Client: The site I have in mind features a tryptophan on a strand, in a glutaredoxin domain-containing protein from Diacronema lutheri.

The target sequence: MGDANAGIQILVTAMGSNALQVAETRKLVDLLLNKKVTFEQIDGSSDADLRNKMWEKSGKRSYPQIFLNGEFWGDLDMIQSLVDNNEFDKTFAAYMTGPTPRNTQQE

My starting nanobody: QVQLVESGGGLVQAGDSLRLSCAASGRDYFGILSGWFRQAPGKERERVASINILEGKTDYADSVKGRFTISRDNAKRTLYLQMNTLKPEDTAVYYCAAGLGLDYSYWGQGTQVTVSS

Co-folded model of the target and the binder:
């Protein structure tokens, strides 16, 4: 079997009764896009079987959740902590595939 | 803050098995890195087994391969080390460690494992 869980996956919700979790999902997605991180979004309202398996692994029934290679890592607070401590870029460098502005990051 | 507490150590005979547990509190997660380290008197601390979820890797020291198994249950906030076929040279203080990023930032106080011949 191939590496179906490889990379960064986020469990998200775009719909639902919990506006805070929808807003946090949006904040997480925006942060990852601004950081040029490659990731897959999994909509928990669209795939209940996969959602339930992910909730089982994390022990939490919430959104958003961040998984690395199929293992639960954390949530928005976790990523924000790495950003606040200037640890994010070096930690996730292998997953940052977007273009880097040349004229602001010359050696 | 993450606080790590080891349990399951003790005095056993060569050939016995032990299972070490590491409970995490303070945060709900172990982060990217989790692992077991050990230190015998007069020796440097060595990595025994580790999980790196960013790279999708589990790694073991050569001296314990095939005998020790690391596992992690995030729902229970617990890291395990199953130690089979224990030898006197496995005698050490065993430490649980975790890192939110790429460094082990949180360490337990350790649990003593003593293997008599």
């Amino acid at each position: 079997m191939g590496d179906a869980n490889a990379g960064i996956q986020i469990l998200v919700t775009a719909m639902g009764s919990n506006a805070l979790q929808v807003a946090e999902t949006r904040k997480l997605v925006d942060l990852l896009l601004n950081k040029k991180v490659t990731f897959e979004q999994i909509d928990g309202s669209s795939d209940a079987d996969l959602r339930n398996k992910m909730w089982e692994k994390s022990g939490k029934r919430s959104y958003p959740q961040i998984f690395l290679n199929g293992e639960f890592w954390g949530d928005l607070d976790m990523i924000q902590s790495l950003v606040d401590n200037n640890e994010f870029d070096k930690t996730f460098a292998a997953y940052m595939t977007g273009p880097t502005p040349r004229n602001t990051q010359q050696e | 803050q993450v606080q790590l507490v080891e349990s399951g150590g003790g005095l056993v005979q060569a050939g016995d098995s032990l299972r070490l547990s590491c409970a995490a509190s303070g945060r709900d997660y172990f982060g990217i890195l989790s692992g077991w380290f050990r230190q015998a008197p007069g020796k440097e601390r060595e990595r025994v087994a580790s999980i790196n979820i960013l790279e999708g890797k589990t790694d073991y020291a050569d001296s314990v391969k095939g005998r020790f198994t690391i596992s992690r249950d995030n729902a229970k906030r617990t890291l395990y080390l199953q130690m089979n076929t224990l030898k006197p040279e496995d005698t050490a203080v065993y430490y649980c460690a975790a890192g939110l990023g790429l460094d082990y930032s949180y360490w337990g106080q350790g649990t003593q494992v003593t293997v008599s011949s």

Consultant: That tryptophan is W73, numbering each chain sequentially rather than by an antibody scheme. It shares the strands with L68, E71 and F72, while helices contribute D77, M78 and T91. The structures and binding effects here may be plausible, but all are computed, not measured. We compare each design with the incumbent, the best so far.

Client: What does D28F do in the binder's CDR1? The aspartate forms a salt bridge with target K60.

Consultant: It is predicted to bind better and becomes the incumbent. F28 lies against target M78 and S81, and binder R27 gains a salt bridge to target D77, although binder L54 loses target T91 and F92. Covering the methionine with a ring probably repays the lost charge pair.

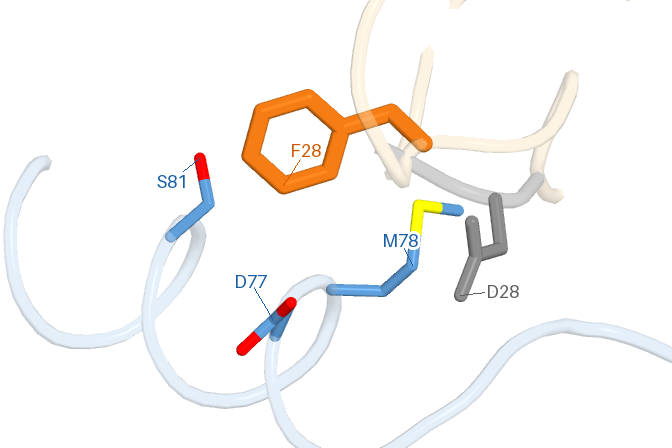
D28F beside target D77, M78 and S81, with the old side chain gray, the new one orange and target residues blue. Dashes in these pictures mark polar contacts in a single prediction; the text goes by what most predictions agree on, which may be fewer bonds.

Client: And Y29Q/L54V? Y29 rests on target K60, F72 and M78; L54, in CDR2, touches target L68 and hydrogen-bonds through the backbone to N69.

Consultant: Computed binding goes down sharply, and no reliable complex emerges. Glutamine may cover that largely hydrophobic patch poorly, but this design cannot separate the mutations.

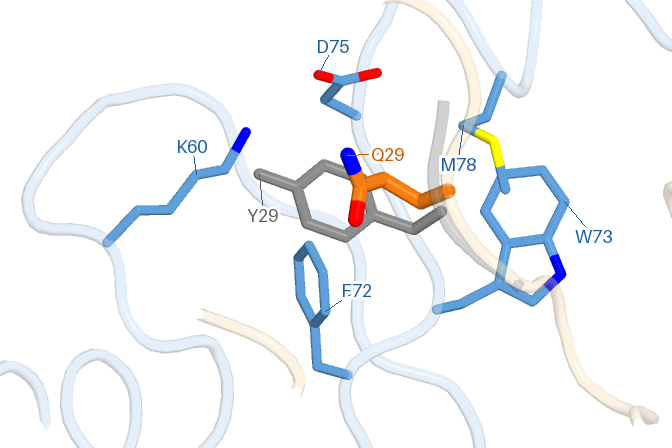
Y29Q with target K60, F72 and M78.

Client: What about L100W in CDR3? The leucine touches target M78 and makes a backbone hydrogen bond to W73.

Consultant: It ranks far lower, with the binder's placement uncertain. I infer that the bulky indole fits poorly where leucine sits.

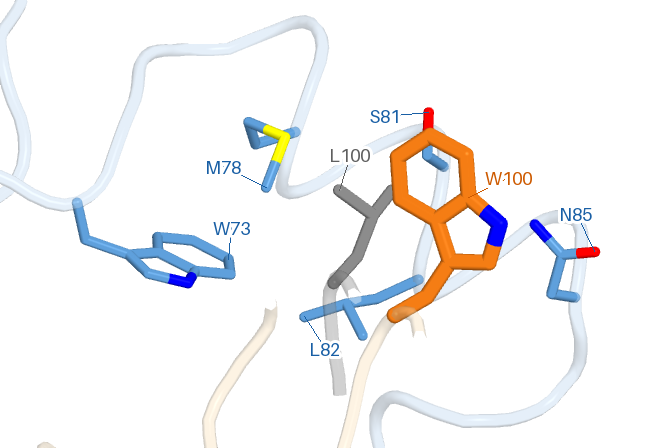
L100W near target W73, M78 and L82.

Client: G56A changes a CDR2 glycine that has no lasting contact with the target.

Consultant: Predicted affinity is essentially unchanged, so the incumbent stays. The alanine finds no partner either, and binder F28 loses touch with target M78.

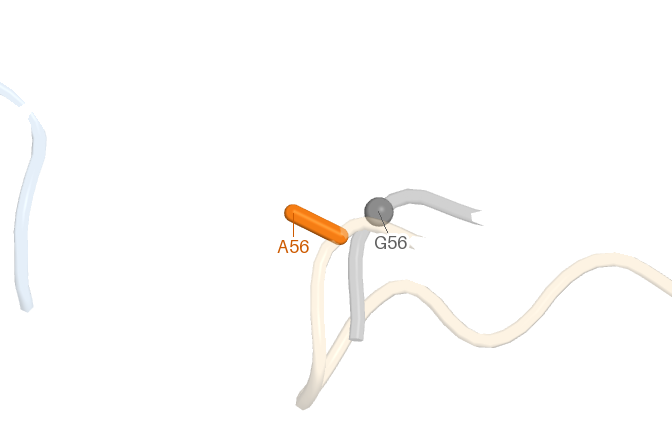
G56A, with no target residue close enough to draw.

Client: Suppose we take I53N/L100W. CDR2's I53 nestles against target L68, E71 and W73, and L100 against M78.

Consultant: That underperforms badly in silico, without a dependable binding mode. L100W does so alone, so we learn little about asparagine.

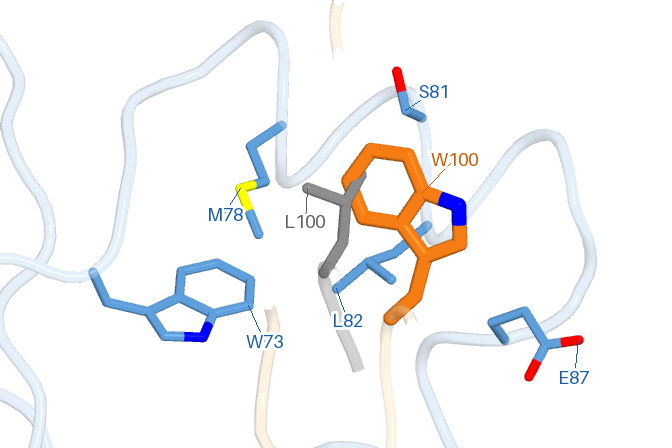
L100W, from I53N/L100W, with target W73, M78 and L82.

Client: How does L33D/L100I fare? L33 in CDR1 has no regular partner, while L100 meets target W73 and M78.

Consultant: Predicted affinity falls steeply and the docking is unresolved. Isoleucine's branching near the backbone may not suit this spot, or the aspartate may disturb the binder's own packing.

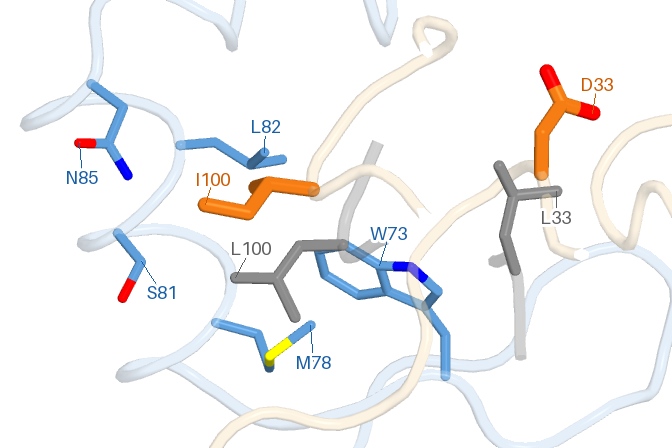
L33D/L100I with target W73, M78 and L82.

Client: Consider Y29R/L100M/Y106M. Y29 covers target K60, F72 and M78, L100 also touches M78, and Y106 in CDR3 makes no consistent contact.

Consultant: It is predicted to bind much worse, with no trustworthy arrangement. Arginine would bring positive charge near target K60, a possible cause, but any of the mutations could contribute.

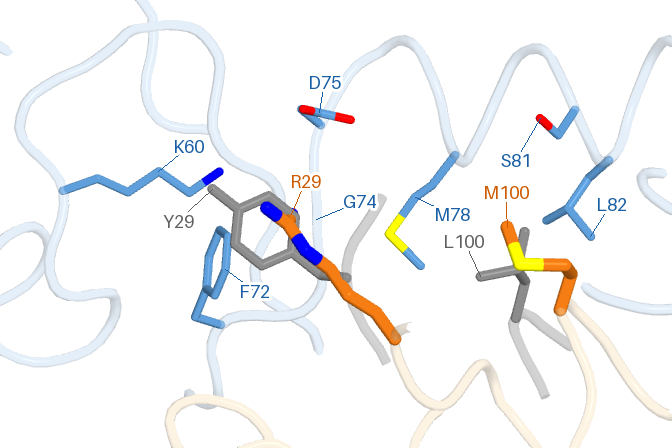
Y29R and L100M near target K60, F72 and M78.

Client: And G31F/I53Y? G31 in CDR1 only grazes target W73 and M78; I53 sits against L68, E71 and W73.

Consultant: This ranks much lower, and the model cannot settle on a complex. Both mutations add large rings near target W73, so crowding is a reasonable guess.

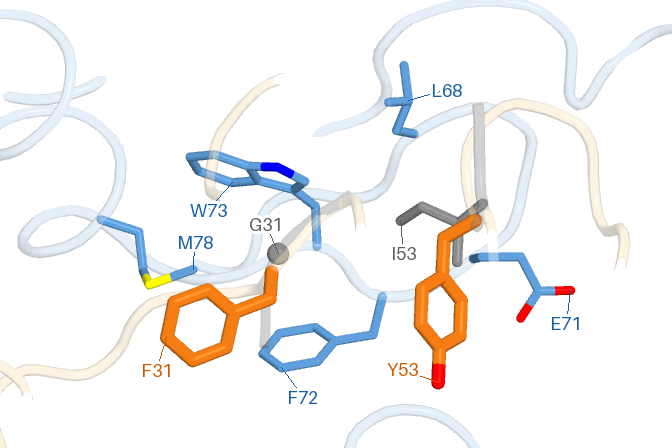
G31F/I53Y around target L68, E71 and W73.

Client: What happens with R27Y/L54V? R27 in CDR1 pairs with target D77, and L54 contacts L68 and N69.

Consultant: Computed binding goes down. Y27 leans on target D77 without the salt bridge, V54 keeps leucine's contacts, and binder I53 loses target L68. The missing charge pair may matter, as may the shorter valine. Since a complex still forms with L54V, Y29Q looks the likelier cause of the earlier collapse.

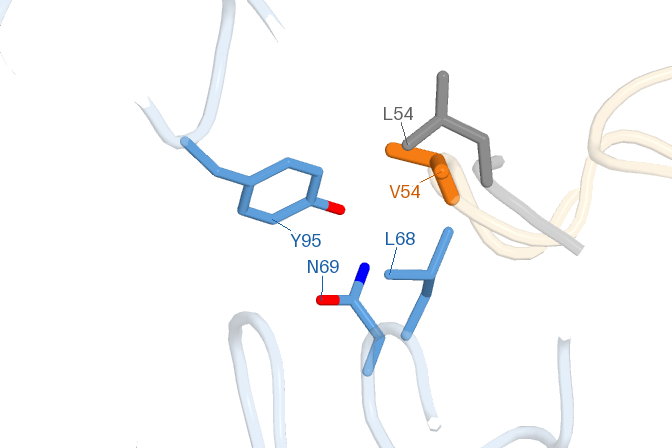
L54V, from R27Y/L54V, beside target L68, N69 and Y95.

Client: L102Y replaces a CDR3 leucine resting on target T91.

Consultant: The design underperforms heavily in silico, leaving no credible docking. Tyrosine may be too long and rigid to lie against that helix.

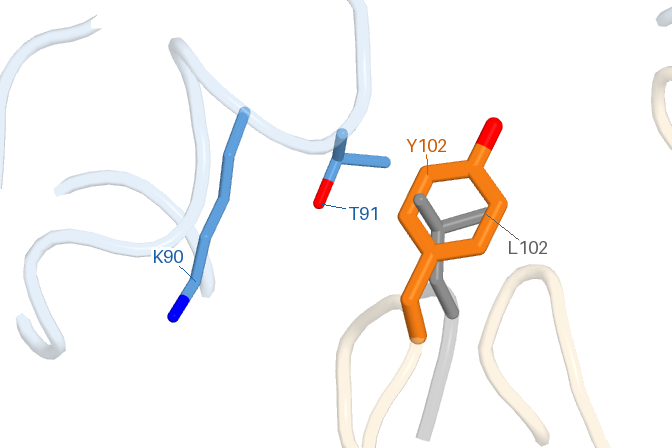
L102Y with target K90 and T91.

Client: How about F30L/G56A/G99S? That is a mutation in each CDR, all at residues without a persistent target contact.

Consultant: Predicted affinity rises, and this is the new incumbent. A56 now touches target N69, while L30 and S99 stay off the target. Binder L54 regains target T91 and F92. Binder N74, in the framework, trades target K57 and S58 for a hydrogen bond to E71, and binder L100 loses its bond to target W73. The loops may settle differently, but no single mutation earns the credit; G56A alone is neutral.

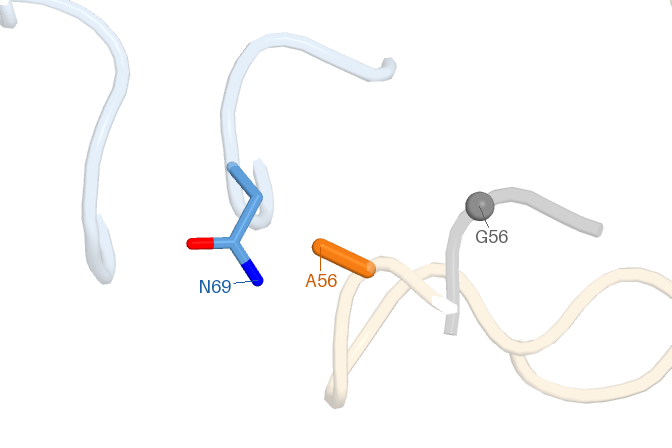
G56A, from F30L/G56A/G99S, next to target N69.

Client: And T58I, at a CDR2 threonine that does not engage the target?

Consultant: It ranks lower. Isoleucine makes no contact either, and binder N74 loses its hydrogen bond to target E71. The effect seems indirect, and the contacts do not really explain it.

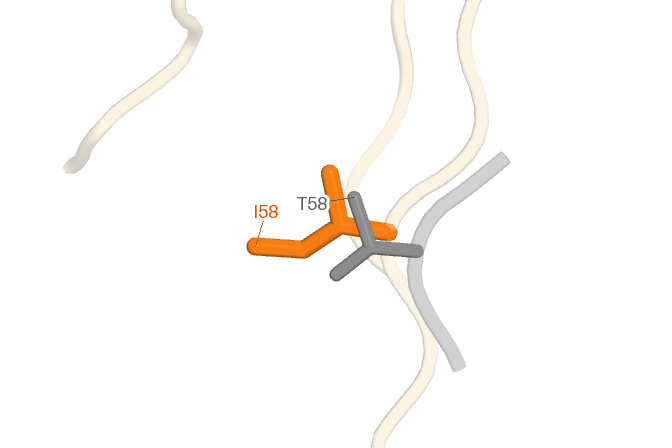
T58I, with no target residue within drawing range.

Client: S34T/Y104F alters CDR1 and CDR3 residues that also lack stable target partners.

Consultant: Computed binding holds about level, and we keep the incumbent. Neither replacement engages the target, which probably explains why these conservative swaps matter little.

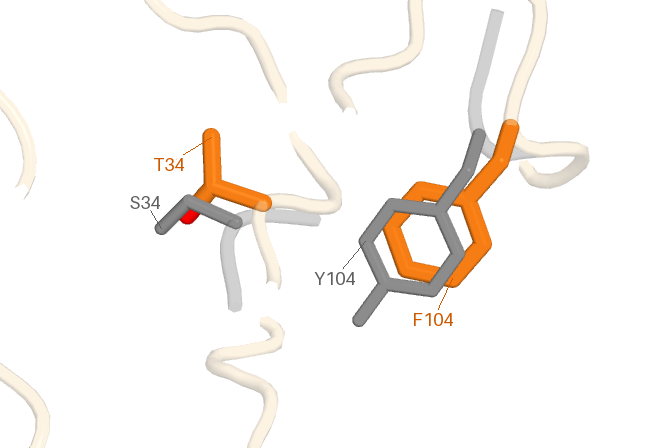
S34T/Y104F, with no target residue near enough to show.

Client: What of I53V? The isoleucine touches target L68, E71 and W73, with a backbone hydrogen bond to N69.

Consultant: It is predicted to bind worse. Valine keeps target L68 and N69 but no longer reaches E71 or W73. Binder I32 also loses target L68, and the hydrogen bonds from binder N74 and A75 to target E71 and K57 disappear. One carbon fewer apparently leaves the patch underfilled.

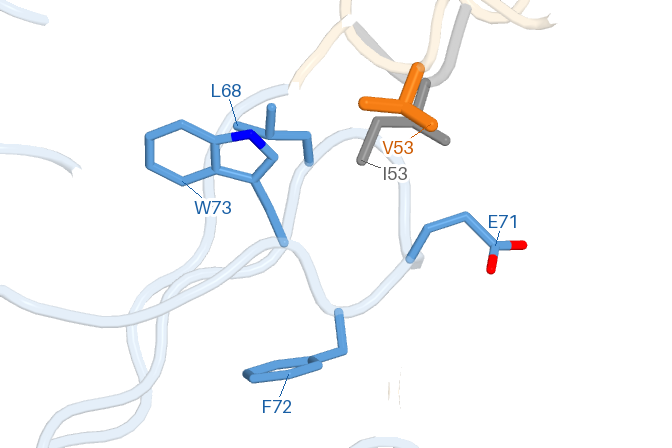
I53V facing target L68, E71 and W73.

Client: And I32T/I53L? I32 in CDR1 lies against target L68 and W73, both of which I53 touches too, along with E71 and N69.

Consultant: It outperforms the incumbent in silico and takes its place. T32 hydrogen-bonds to target W73, and L53 retains isoleucine's contacts. The same bonds from binder N74 and A75 vanish here, so they seem dispensable. A polar partner for the tryptophan beside a full-sized hydrophobe may be the advantage, though neither mutation is isolated.

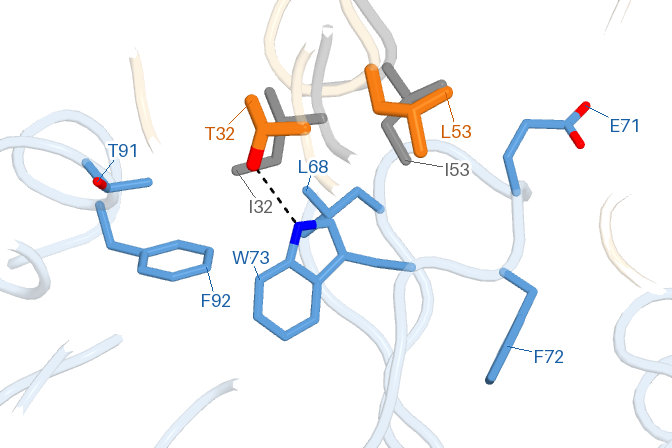
I32T/I53L with target L68, E71 and W73.

Client: How does R27N/L53E compare? R27 has its salt bridge to target D77, and L53 covers L68, E71 and W73.

Consultant: Predicted affinity falls a long way, with no convincing complex. Asparagine cannot form the salt bridge, and glutamate would put negative charge beside target E71 and hydrophobic neighbors. Either could be responsible.

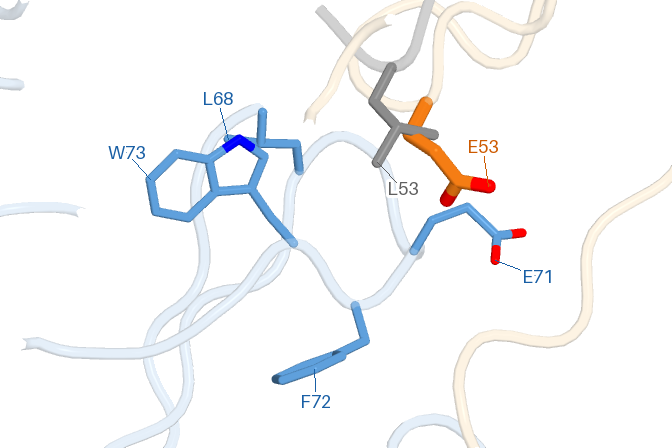
L53E, from R27N/L53E, near target L68, E71 and W73.

Client: What about G31A/L54R? G31 brushes target W73 and M78. L54 sits among target L68, T91, F92 and Y95, with backbone hydrogen bonds to N69 and Y95.

Consultant: It ranks far lower, and its position on the target is unclear. Burying arginine in that hydrophobic pocket is probably costly, though even an added methyl at binder position 31 might crowd the interface.

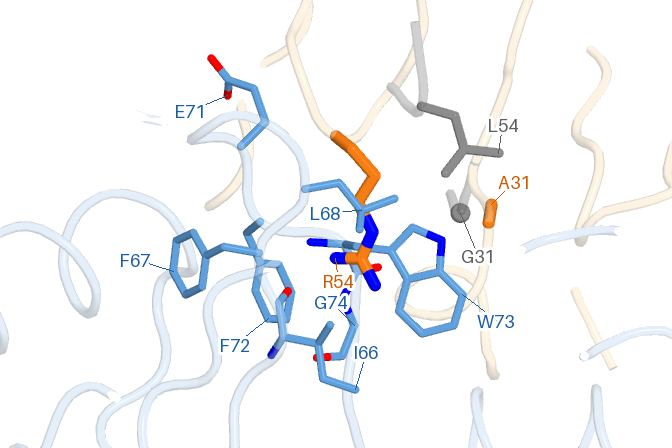
G31A/L54R with target L68, F72 and W73.

Client: And F28N/Y29S? F28 lies on target D77, M78 and S81; Y29 covers K60, F72 and M78 and hydrogen-bonds to K60.

Consultant: Computed binding goes down greatly. N28 hydrogen-bonds to target D75 and S29 to the backbone of target W73, while binder R27 swaps its salt bridge for a hydrogen bond to target S81. Even with other hydrogen bonds gained, small polar groups apparently cannot replace the surface the rings cover.

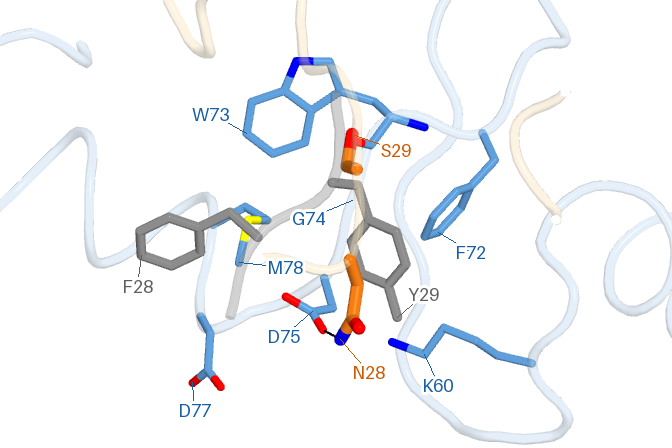
F28N/Y29S among target K60, F72, W73, D75 and M78.

Client: Which design comes out best overall?

Consultant: The one carrying D28F/F30L/I32T/I53L/G56A/G99S. It is predicted to bind far better than the start, with a confidently modelled interface.

Its sequence: QVQLVESGGGLVQAGDSLRLSCAASGRFYLGTLSGWFRQAPGKERERVASINLLEAKTDYADSVKGRFTISRDNAKRTLYLQMNTLKPEDTAVYYCAASLGLDYSYWGQGTQVTVSS

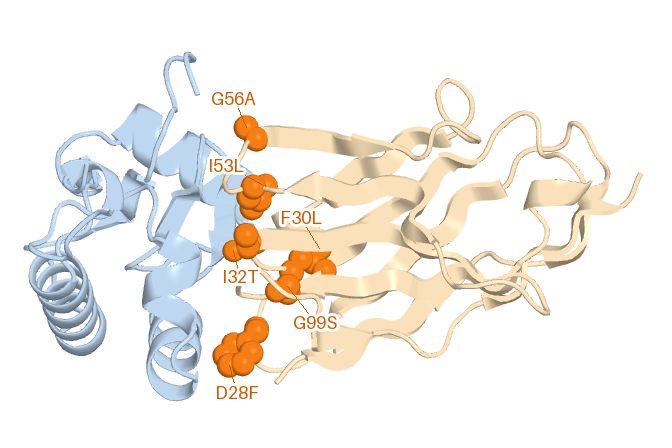
The final complex, with the target pale blue, the binder pale orange and side chains that differ from the start as orange spheres.

Client: So what does this target want from a binder?

Consultant: The predictions favor hydrophobic coverage with a few well-placed polar partners. In CDR1, that means aromatic rings at 28 and 29 over target M78 and F72, arginine at 27 opposite target D77, and threonine at 32 bonding to target W73. In CDR2, they favor leucine at 53 against target L68, E71 and W73, and leucine at 54 in the pocket of target L68, T91, F92 and Y95. In CDR3, they favor leucines at 100, against target M78 and L82, and at 102, against target T91.

They disfavor large aromatics at binder positions 100 and 102, valine at 53 and isoleucine at 58. More tentatively, since these mutations come in combinations, they argue against charge at 53 or 54, replacing Y29 with a nonaromatic polar residue, and anything larger than glycine at 31.